# Design review: an antibody Fv against a Poribacteria integrase

The target was integrase from Poribacteria bacterium.

Target sequence (residues cited without a prefix): MAQTPKNHQTRTKSIGKWTIRIRSYQLGDVYICTVDNVSPGAVIARSTAATRADAESEALAQAKAAMA

Starting Fv (heavy chain H: and light chain L:, each numbered sequentially): VH: EVQLVESGPSLVKPSQTLSLTCSVTGDSITKGQWNWIRKFPGNKLEFMGYILYNDETLYKPSLKSRISITRDTSKNQYFLQLNSVTAEDTATYYCARPDSSDWVFDWIFVYWGQGTSVTVSS VL: DIQMTQTTSSLSASLGDGITISCRASQDVRFDLNWYQQKPDGTVKLLIYYRKFLASGVPSRFSGSGSGTDYSLTISNLEQEDIATYFCQQDRQTPRTFGGGTKLEIK

This is the structural model for those sequences.
């Protein structure tokens, strides 16, 4: 059976007039974090790391740069 | 079922603008990420760029001066324009996208068109 | 840009064999390595994501492995339907980049 994602977390954050959604989950030995603009749901940044904290930190840095 | 279909001219002369259309059925282009990828003779694939729901674009740096990706939400289509083409732009052009409804696949190219072949020649 | 290299451009093998296709990145791509299959009719589909996880509907005879800069796709018990070109692709750094492809033929 293929690996099933688990330990899902979702939160939102306001940046100016935009609301971003920060989603992270675990797939086997990897944490994945994606950042999207909630309204239309397009991913604008994504990172993977061995820990949730590193995946989220890197994805948020990418999102901030993309929205600048 | 999501389907992506590329269309446009099969022959373009050097120095002209290549214009292609991706027609989308089974999903709305008012959300998500909409990509262009091309395959050169010899099978090399190249990510060219994308347009997002809010018309923000990301282009491969080497193409940035010549590429434009736009969309028409009323027709559920998005477009590629590549200016000043040369023989090196001869390729099969694909539209592709992630699955924005799936946490795992919202960045990975899950849906691909069949591709359209373009030759740049005098 | 991260360069992705598949040094073997074509492979020939018999039905029932196992084969391994190699992919090398010009820098560490960590977990962010995918594999795609393109059939002779032009159809492209995702096979493997994040190095080693099988996409939906992909037979278990396909597997992926690797880390750092060196990655592999292994196909065991080759079947006629496995005739295709296989591409690795990195998601570590923008722009996303692909390997040059490895064409598999069944003799």
């Amino acid at each position: 059976m293929a690996q099933t994602p688990k330990n899902h977390q979702t939160r939102t954050k306001s940046i100016g007039k935009w609301t971003i959604r920060i989603r992270s989950y675990q797939l086997g030995d990897v944490y994945i974090c994606t950042v999207d603009n909630v309204s239309p749901g397009a991913v604008i940044a994504r990172s993977t790391a061995a820990t949730r904290a590193d995946a989220e930190s890197e994805a948020l840095a990418q999102a901030k740069a993309a929205m600048a | 079922e999501v389907q992506l279909v590329e269309s446009g001219p099969s022959l373009v002369k050097p120095s002209q603008t290549l214009s292609l259309t991706c027609s989308v059925t089974g999903d709305s282009i008012t959300k998500g990420q909409w990509n262009w990828i091309r395959k050169f003779p010899g099978n090399k694939l190249e990510f060219m760029g994308y347009i997002l729901y809010n018309d923000e674009t990301l282009y491969k740096p080497s193409l940035k001066s010549r590429i434009s990706i736009t969309r028409d939400t009323s027709k559920n289509q998005y477009f590629l324009q590549l200016n000043s083409v040369t023989a090196e732009d001869t390729a099969t052009y694909y539209c592709a996208r992630p699955d924005s409804s799936d946490w795992v696949f919202d960045w990975i190219f899950v849906y691909w068109g069949q591709g359209t072949s373009v030759t740049v020649s005098s | 840009d991260i360069q992705m290299t598949q040094t073997t451009s074509s492979l020939s093998a018999s039905l029932g064999d196992g084969i391994t296709i190699s992919c090398r990145a010009s820098q560490d791509v960590r977990f962010d390595l995918n594999w795609y299959q393109q059939k002779p009719d032009g159809t492209v589909k995702l096979l493997i994501y994040y190095r080693k996880f099988l996409a939906s509907g992909v037979p278990s005879r396909f597997s992926g492995s690797g880390s750092g800069t060196d990655y592999s796709l292994t196909i065991s018990n080759l079947e006629q339907e496995d005739i295709a070109t296989y591409f690795c692709q990195q998601d570590r750094q923008t722009p996303r980049t692909f390997g040059g492809g490895t064409k598999l033929e069944i003799k």

All structures and binding changes described here were computed predictions, not measurements.

## 1. Edits across four loops

The first variant combined H:L52->Q, H:D106->L, L:R30->E and L:F53->M. H:L52 had grazed target A42 and I44, H:D106 had paired with R23 and touched V43, and L:F53 had rested on Q3 and L27. L:R30 had bonded to E58 and the T48 backbone.

Relative to the starting design, the predicted interaction was far weaker. No reliable pose emerged, but the charge reversal at L:30 may have repelled target E58.

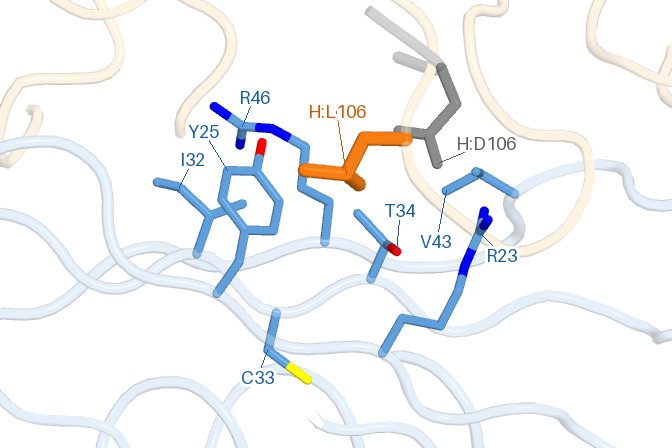
H:D106->L laid onto the earlier pose near target R23 and V43, with the old side chain gray, the new one orange and the target blue. Only one of the repeated predictions is pictured each time, with dashes for its possible hydrogen bonds; the text follows the consensus of the predictions, so the two can differ.

## 2. CDR-H3 aspartates and two light-chain sites

The edits were H:D102->G, H:D106->L, L:F53->Y and L:T94->L. Only H:D106, at target R23 and V43, and L:F53, at Q3 and L27, had made lasting contacts.

As a result of these edits, predicted affinity increased, and this became the working design. L:Y53 hydrogen-bonded to the side chain and backbone of target D29. H:L106 gave up the salt bridge and only brushed T34 and V43, while L:Y50 lost its bond to R46. The added hydroxyl plausibly helped, though no edit was isolated.

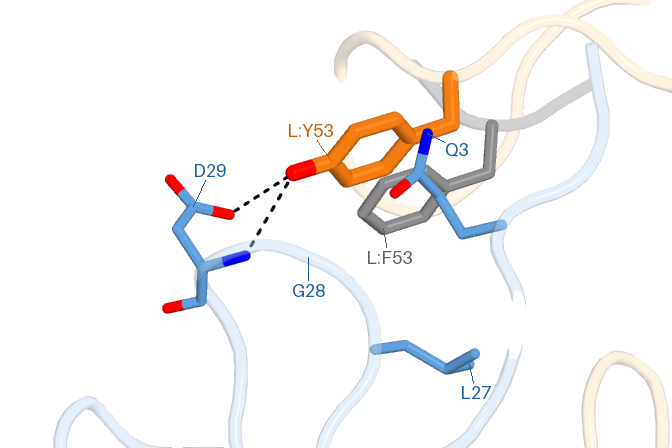
L:F53->Y beside target Q3, L27 and D29.

## 3. Light-chain position 50

L:Y50->M replaced a ring that lay against target L27, I32 and T48.

The edit rendered the modelled binder less sticky toward the target and was dropped. Methionine reached the same residues, and H:G32 gained a backbone bond to G41. However, L:F31 left A49 and A50, and L:Y53 lost a bond to D29. The rigid ring may have braced its neighbors better than a flexible chain could.

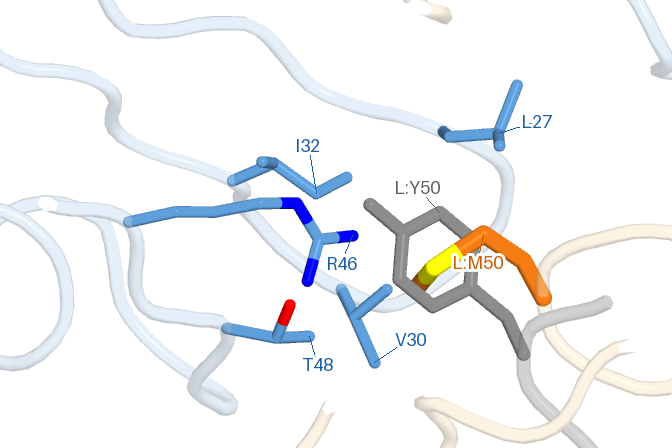
L:Y50->M against target L27, I32 and T48.

## 4. A polar contact on each chain

This variant paired H:Y53->A with L:D32->S. The tyrosine had hydrogen-bonded to target N37 and touched S39 and A42. The aspartate had formed a salt bridge with R46 and a hydrogen bond with T48.

Following these edits, the binder was expected to bind far less tightly than the working design. It could not be placed with confidence. Both shorter side chains probably fell short of their partners, though either loss could have dominated.

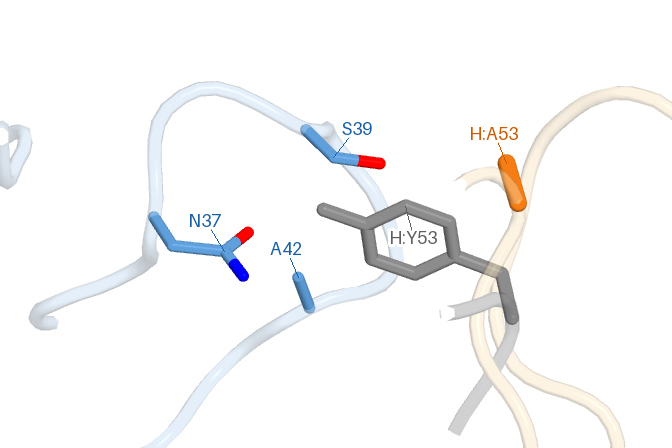
H:Y53->A near target N37, S39 and A42.

## 5. Neighbors in CDR-H2

H:Y53->W and H:N54->K changed the same tyrosine, at target N37, S39 and A42, and an asparagine that skimmed N37.

This variant's computed binding was stronger than the working design's, and both edits were carried forward. H:W53 spread over target W18, N37, P40 and A42, and H:K54 also met W18. The larger ring and lysine's long hydrocarbon stem likely buried more nonpolar surface.

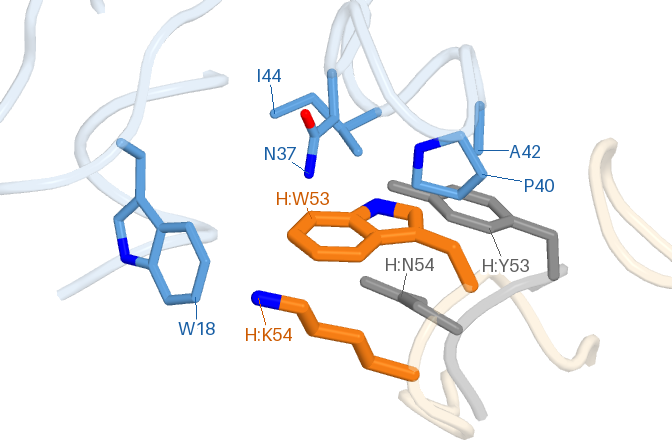
H:Y53->W and H:N54->K near target W18, N37, P40 and A42, with the old binder laid onto the new pose.

## 6. CDR-H1 and the light-chain loops

The edits were H:G32->T, L:F31->W, L:R51->Q and L:D91->P. H:G32 had grazed target A42, and L:F31 had covered V30 and T48 through A50. L:R51 had paired with D29, and the L:D91 backbone had bonded to R46.

Taken as a set, the edits appeared to strongly disfavor predicted binding. No dependable pose resulted. A lost salt bridge, crowding by larger residues and a proline-distorted backbone were all possible causes.

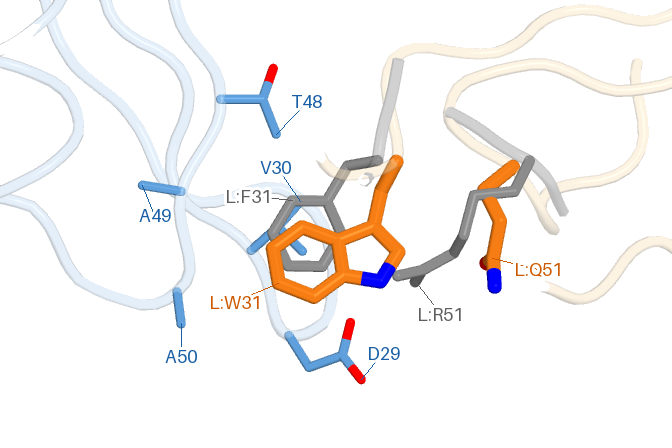
L:F31->W and L:R51->Q near target D29, V30 and T48.

## 7. The flanks of CDR-L2

L:Y49->W enlarged a framework residue resting on target L27, while L:L54->I changed one with no stable target contact.

Relative to the working design, the pair made the modelled interaction much weaker. L:W49 still met L27, and a few contacts formed elsewhere, but L:F31 lost V30 and H:W53 lost W18 and A42. The added bulk may have disturbed how both chains sat on the target.

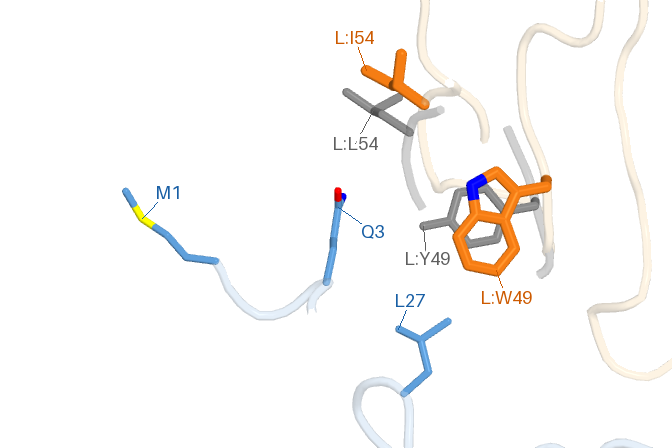
L:Y49->W and L:L54->I near target M1, Q3 and L27.

## 8. Light-chain charges

This variant carried L:R30->K, L:R51->Y, L:Y53->R and L:R92->Y. L:R30 and L:R92 had formed salt bridges with target E58, and L:R51 with D29. L:Y53 had bonded to D29 while lying against Q3 and L27.

As a result of the edits, predicted affinity decreased sharply. The pose was uncertain, but neutral tyrosines could not replace two of those salt bridges, which probably contributed.

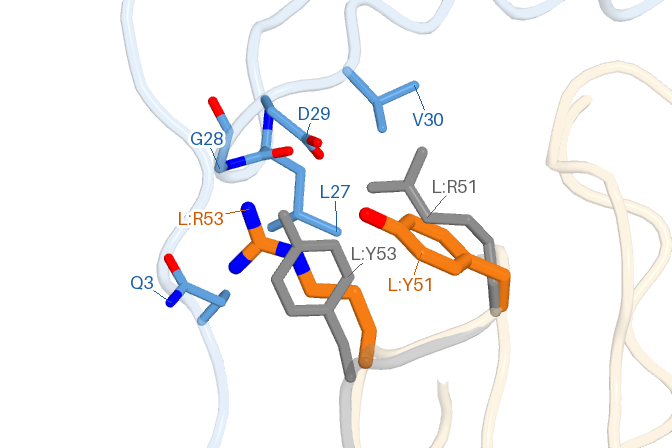
L:Y53->R and L:R51->Y laid onto the earlier pose near target Q3, L27 and D29.

## 9. Side-chain size on both chains

The edits were H:G32->R, H:V104->L, L:Y49->N and L:D91->G. The original residues had respectively brushed target A42, touched P5 and Y25, rested on L27, and bonded through the backbone to R46.

Together they rendered the binder far less sticky in the prediction. The pose moved, and H:W53 lost W18, N37 and A42. H:L104 kept valine's partners, but L:N49 and L:G91 scarcely reached theirs, and H:R32 found none. The few contacts gained elsewhere apparently could not compensate.

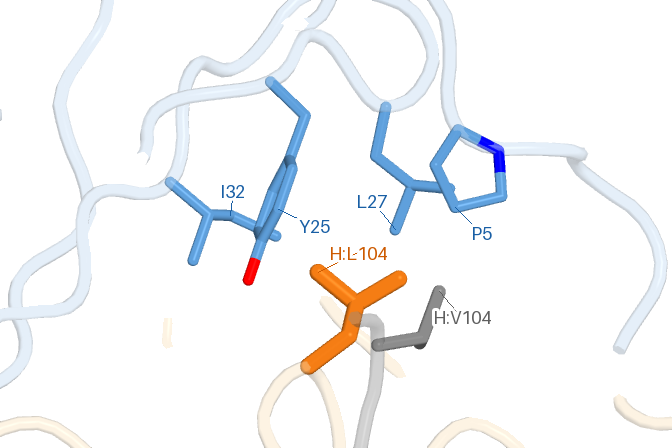
H:V104->L beside target P5 and Y25.

## 10. Heavy-chain position 56

H:E56->N removed a negative charge from a CDR-H2 site with no persistent target contact.

Following this edit, the binder was predicted to bind more tightly, and it became the working design. H:N56 made no lasting contact either, but H:K31 met target G41, H:G32 formed a backbone-to-backbone hydrogen bond with G41, and H:W53 reached I44. The benefit seemed indirect, perhaps a resettling of the heavy-chain loops.

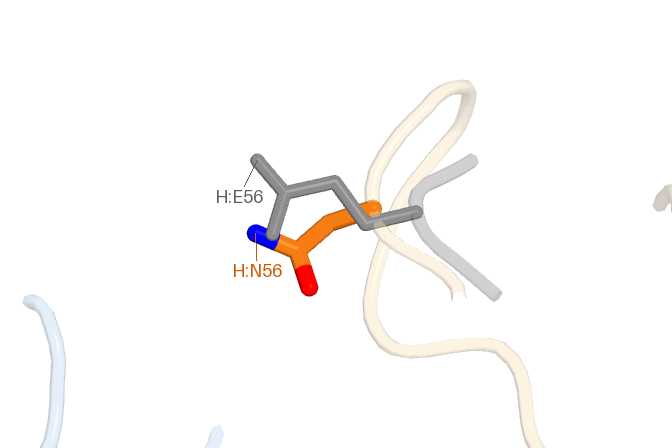
H:E56->N, with no target residue close enough to draw.

## 11. CDR-L2 tyrosines and two heavy-chain sites

This variant combined H:G32->I, H:L106->V, L:Y50->R and L:Y53->A. H:G32 had bonded to target G41, and H:L106 had touched V43. Both tyrosines had leaned on L27, with L:Y50 bonding to R46 and L:Y53 to D29.

Its computed binding was far weaker than the working design's, with no trustworthy pose. Removing both rings likely uncovered L27, and L:R50 may have repelled target R46.

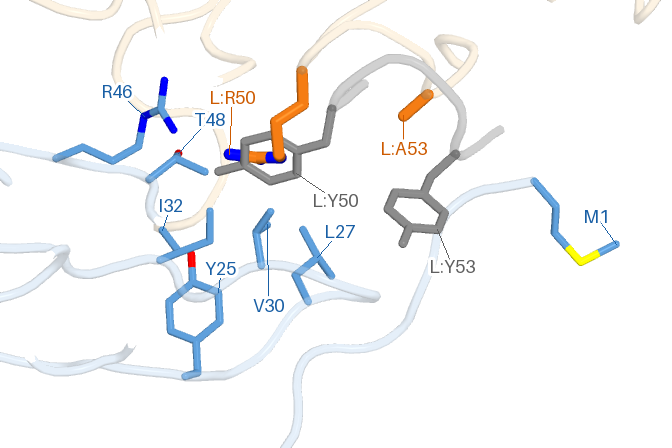
L:Y50->R and L:Y53->A near target L27, I32 and R46.

## 12. Two glycines and two aliphatic residues

The edits were H:G32->D, H:G102->R, H:V104->I and L:L54->T. H:G32 had held the target G41 backbone, and H:V104 had lain against P5 and Y25. H:G102 and L:L54 had only skimmed R23 and M1, respectively.

Taken together, the edits appeared to heavily disfavor modelled binding. H:I104 added contact with L27 and a backbone bond to Y25. However, the G41 bond disappeared, and H:K31, H:W103 and H:W107 lost G41, S24 and I44, respectively. A side chain at H:32 may have prevented the close approach that glycine allowed.

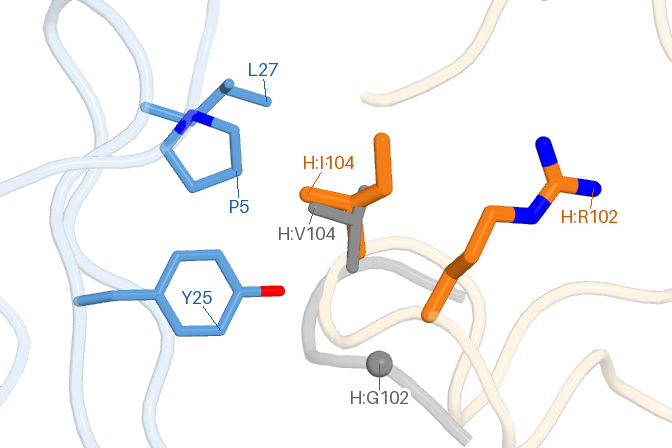
H:V104->I and H:G102->R with target P5, Y25 and L27.

## 13. Branched side chains

This variant introduced H:Y50->V, L:F31->I, L:Y49->I and L:L54->V. L:F31 had spanned target V30 and T48 through A50, and L:Y49 had met L27. L:L54 had grazed M1, while H:Y50 had no regular partner.

Relative to the working design, the predicted interaction was far weaker. L:I31 missed A49 and A50, L:I49 traded L27 for M1, and packing against A42, I44 and T48 thinned elsewhere. Compact branched residues probably lacked the reach of the rings.

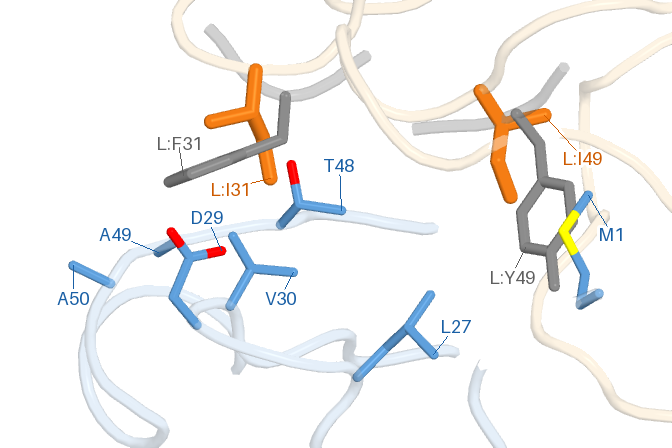
L:F31->I and L:Y49->I near target M1, L27, V30 and T48.

## 14. Heavy-chain position 107

H:W107->F shrank a CDR-H3 ring that lay along the target strand from V43 to R46.

As a result, expected affinity decreased steeply. Phenylalanine kept V43 and R46 but missed I44 and A45. The bond from H:G32 to G41 also went, as did contacts with A42 and S24. Tryptophan's breadth seemed to both cover the strand and steady nearby loops.

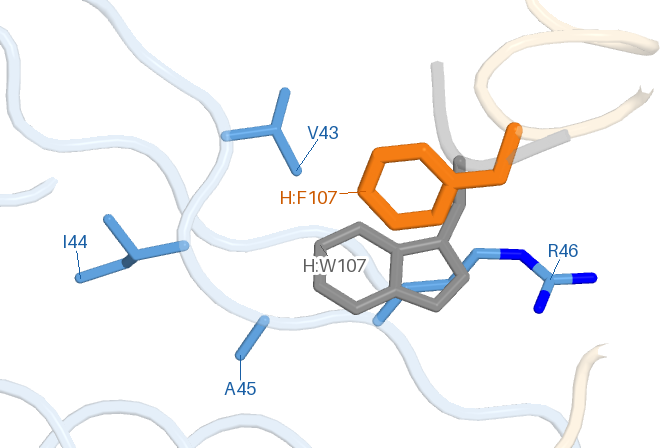
H:W107->F along target V43, I44, A45 and R46.

## 15. Heavy-chain position 54

H:K54->N restored the starting residue where lysine no longer had a consistent target contact.

The reversion rendered the modelled binder much less sticky. H:N54 had no steady partner either, while H:L52 lost target A42, H:W53 lost I44 and L:F31 lost A50. Lysine thus mattered in this background, although direct contacts did not explain why.

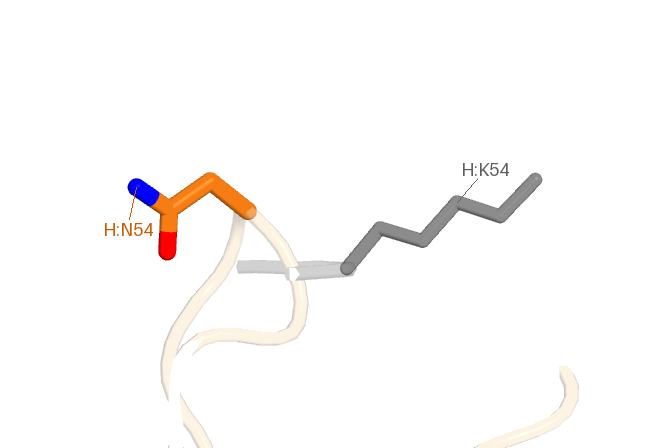
H:K54->N, with no target residue near enough to show.

## The final design and what the target favored

Variant 10 was the best overall, with far stronger predicted binding than the start and a confidently modelled interface. It carried H:Y53->W, H:N54->K, H:E56->N, H:D102->G, H:D106->L, L:F53->Y and L:T94->L.

Final sequence: VH: EVQLVESGPSLVKPSQTLSLTCSVTGDSITKGQWNWIRKFPGNKLEFMGYILWKDNTLYKPSLKSRISITRDTSKNQYFLQLNSVTAEDTATYYCARPDSSGWVFLWIFVYWGQGTSVTVSS VL: DIQMTQTTSSLSASLGDGITISCRASQDVRFDLNWYQQKPDGTVKLLIYYRKYLASGVPSRFSGSGSGTDYSLTISNLEQEDIATYFCQQDRQLPRTFGGGTKLEIK

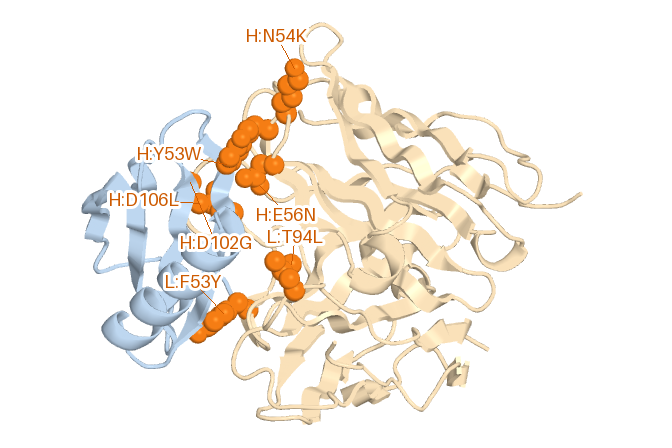
The final complex, with the target pale blue, the binder pale orange and the changed side chains as orange spheres.

On the heavy chain, the predictions favored broad aromatic faces: H:W107 along target V43 to R46, and H:W53 across W18, N37, P40, A42 and I44. H:W103, never edited, covered H8 and R23 to Y25, with H:V104 and H:L106 adding nonpolar contacts. Glycine suited H:32 beside the G41 backbone, while H:K54 and H:N56 appeared to help indirectly.

On the light chain, they favored rings surrounded by complementary charges. L:F31 covered target V30 and T48 to A50, and tyrosines at L:49, L:50 and L:53 gathered around target L27. L:D32 paired with R46, L:R51 and L:K52 with D29, and L:R30 and L:R92 with E58.

Single edits argued most directly against a smaller ring at H:107, methionine at L:50, asparagine at H:54 and glutamate at H:56. Combined edits, which could not assign blame, also suggested avoiding side chains at H:32, replacements for L:F31 or L:Y49, and loss of the light-chain salt bridges.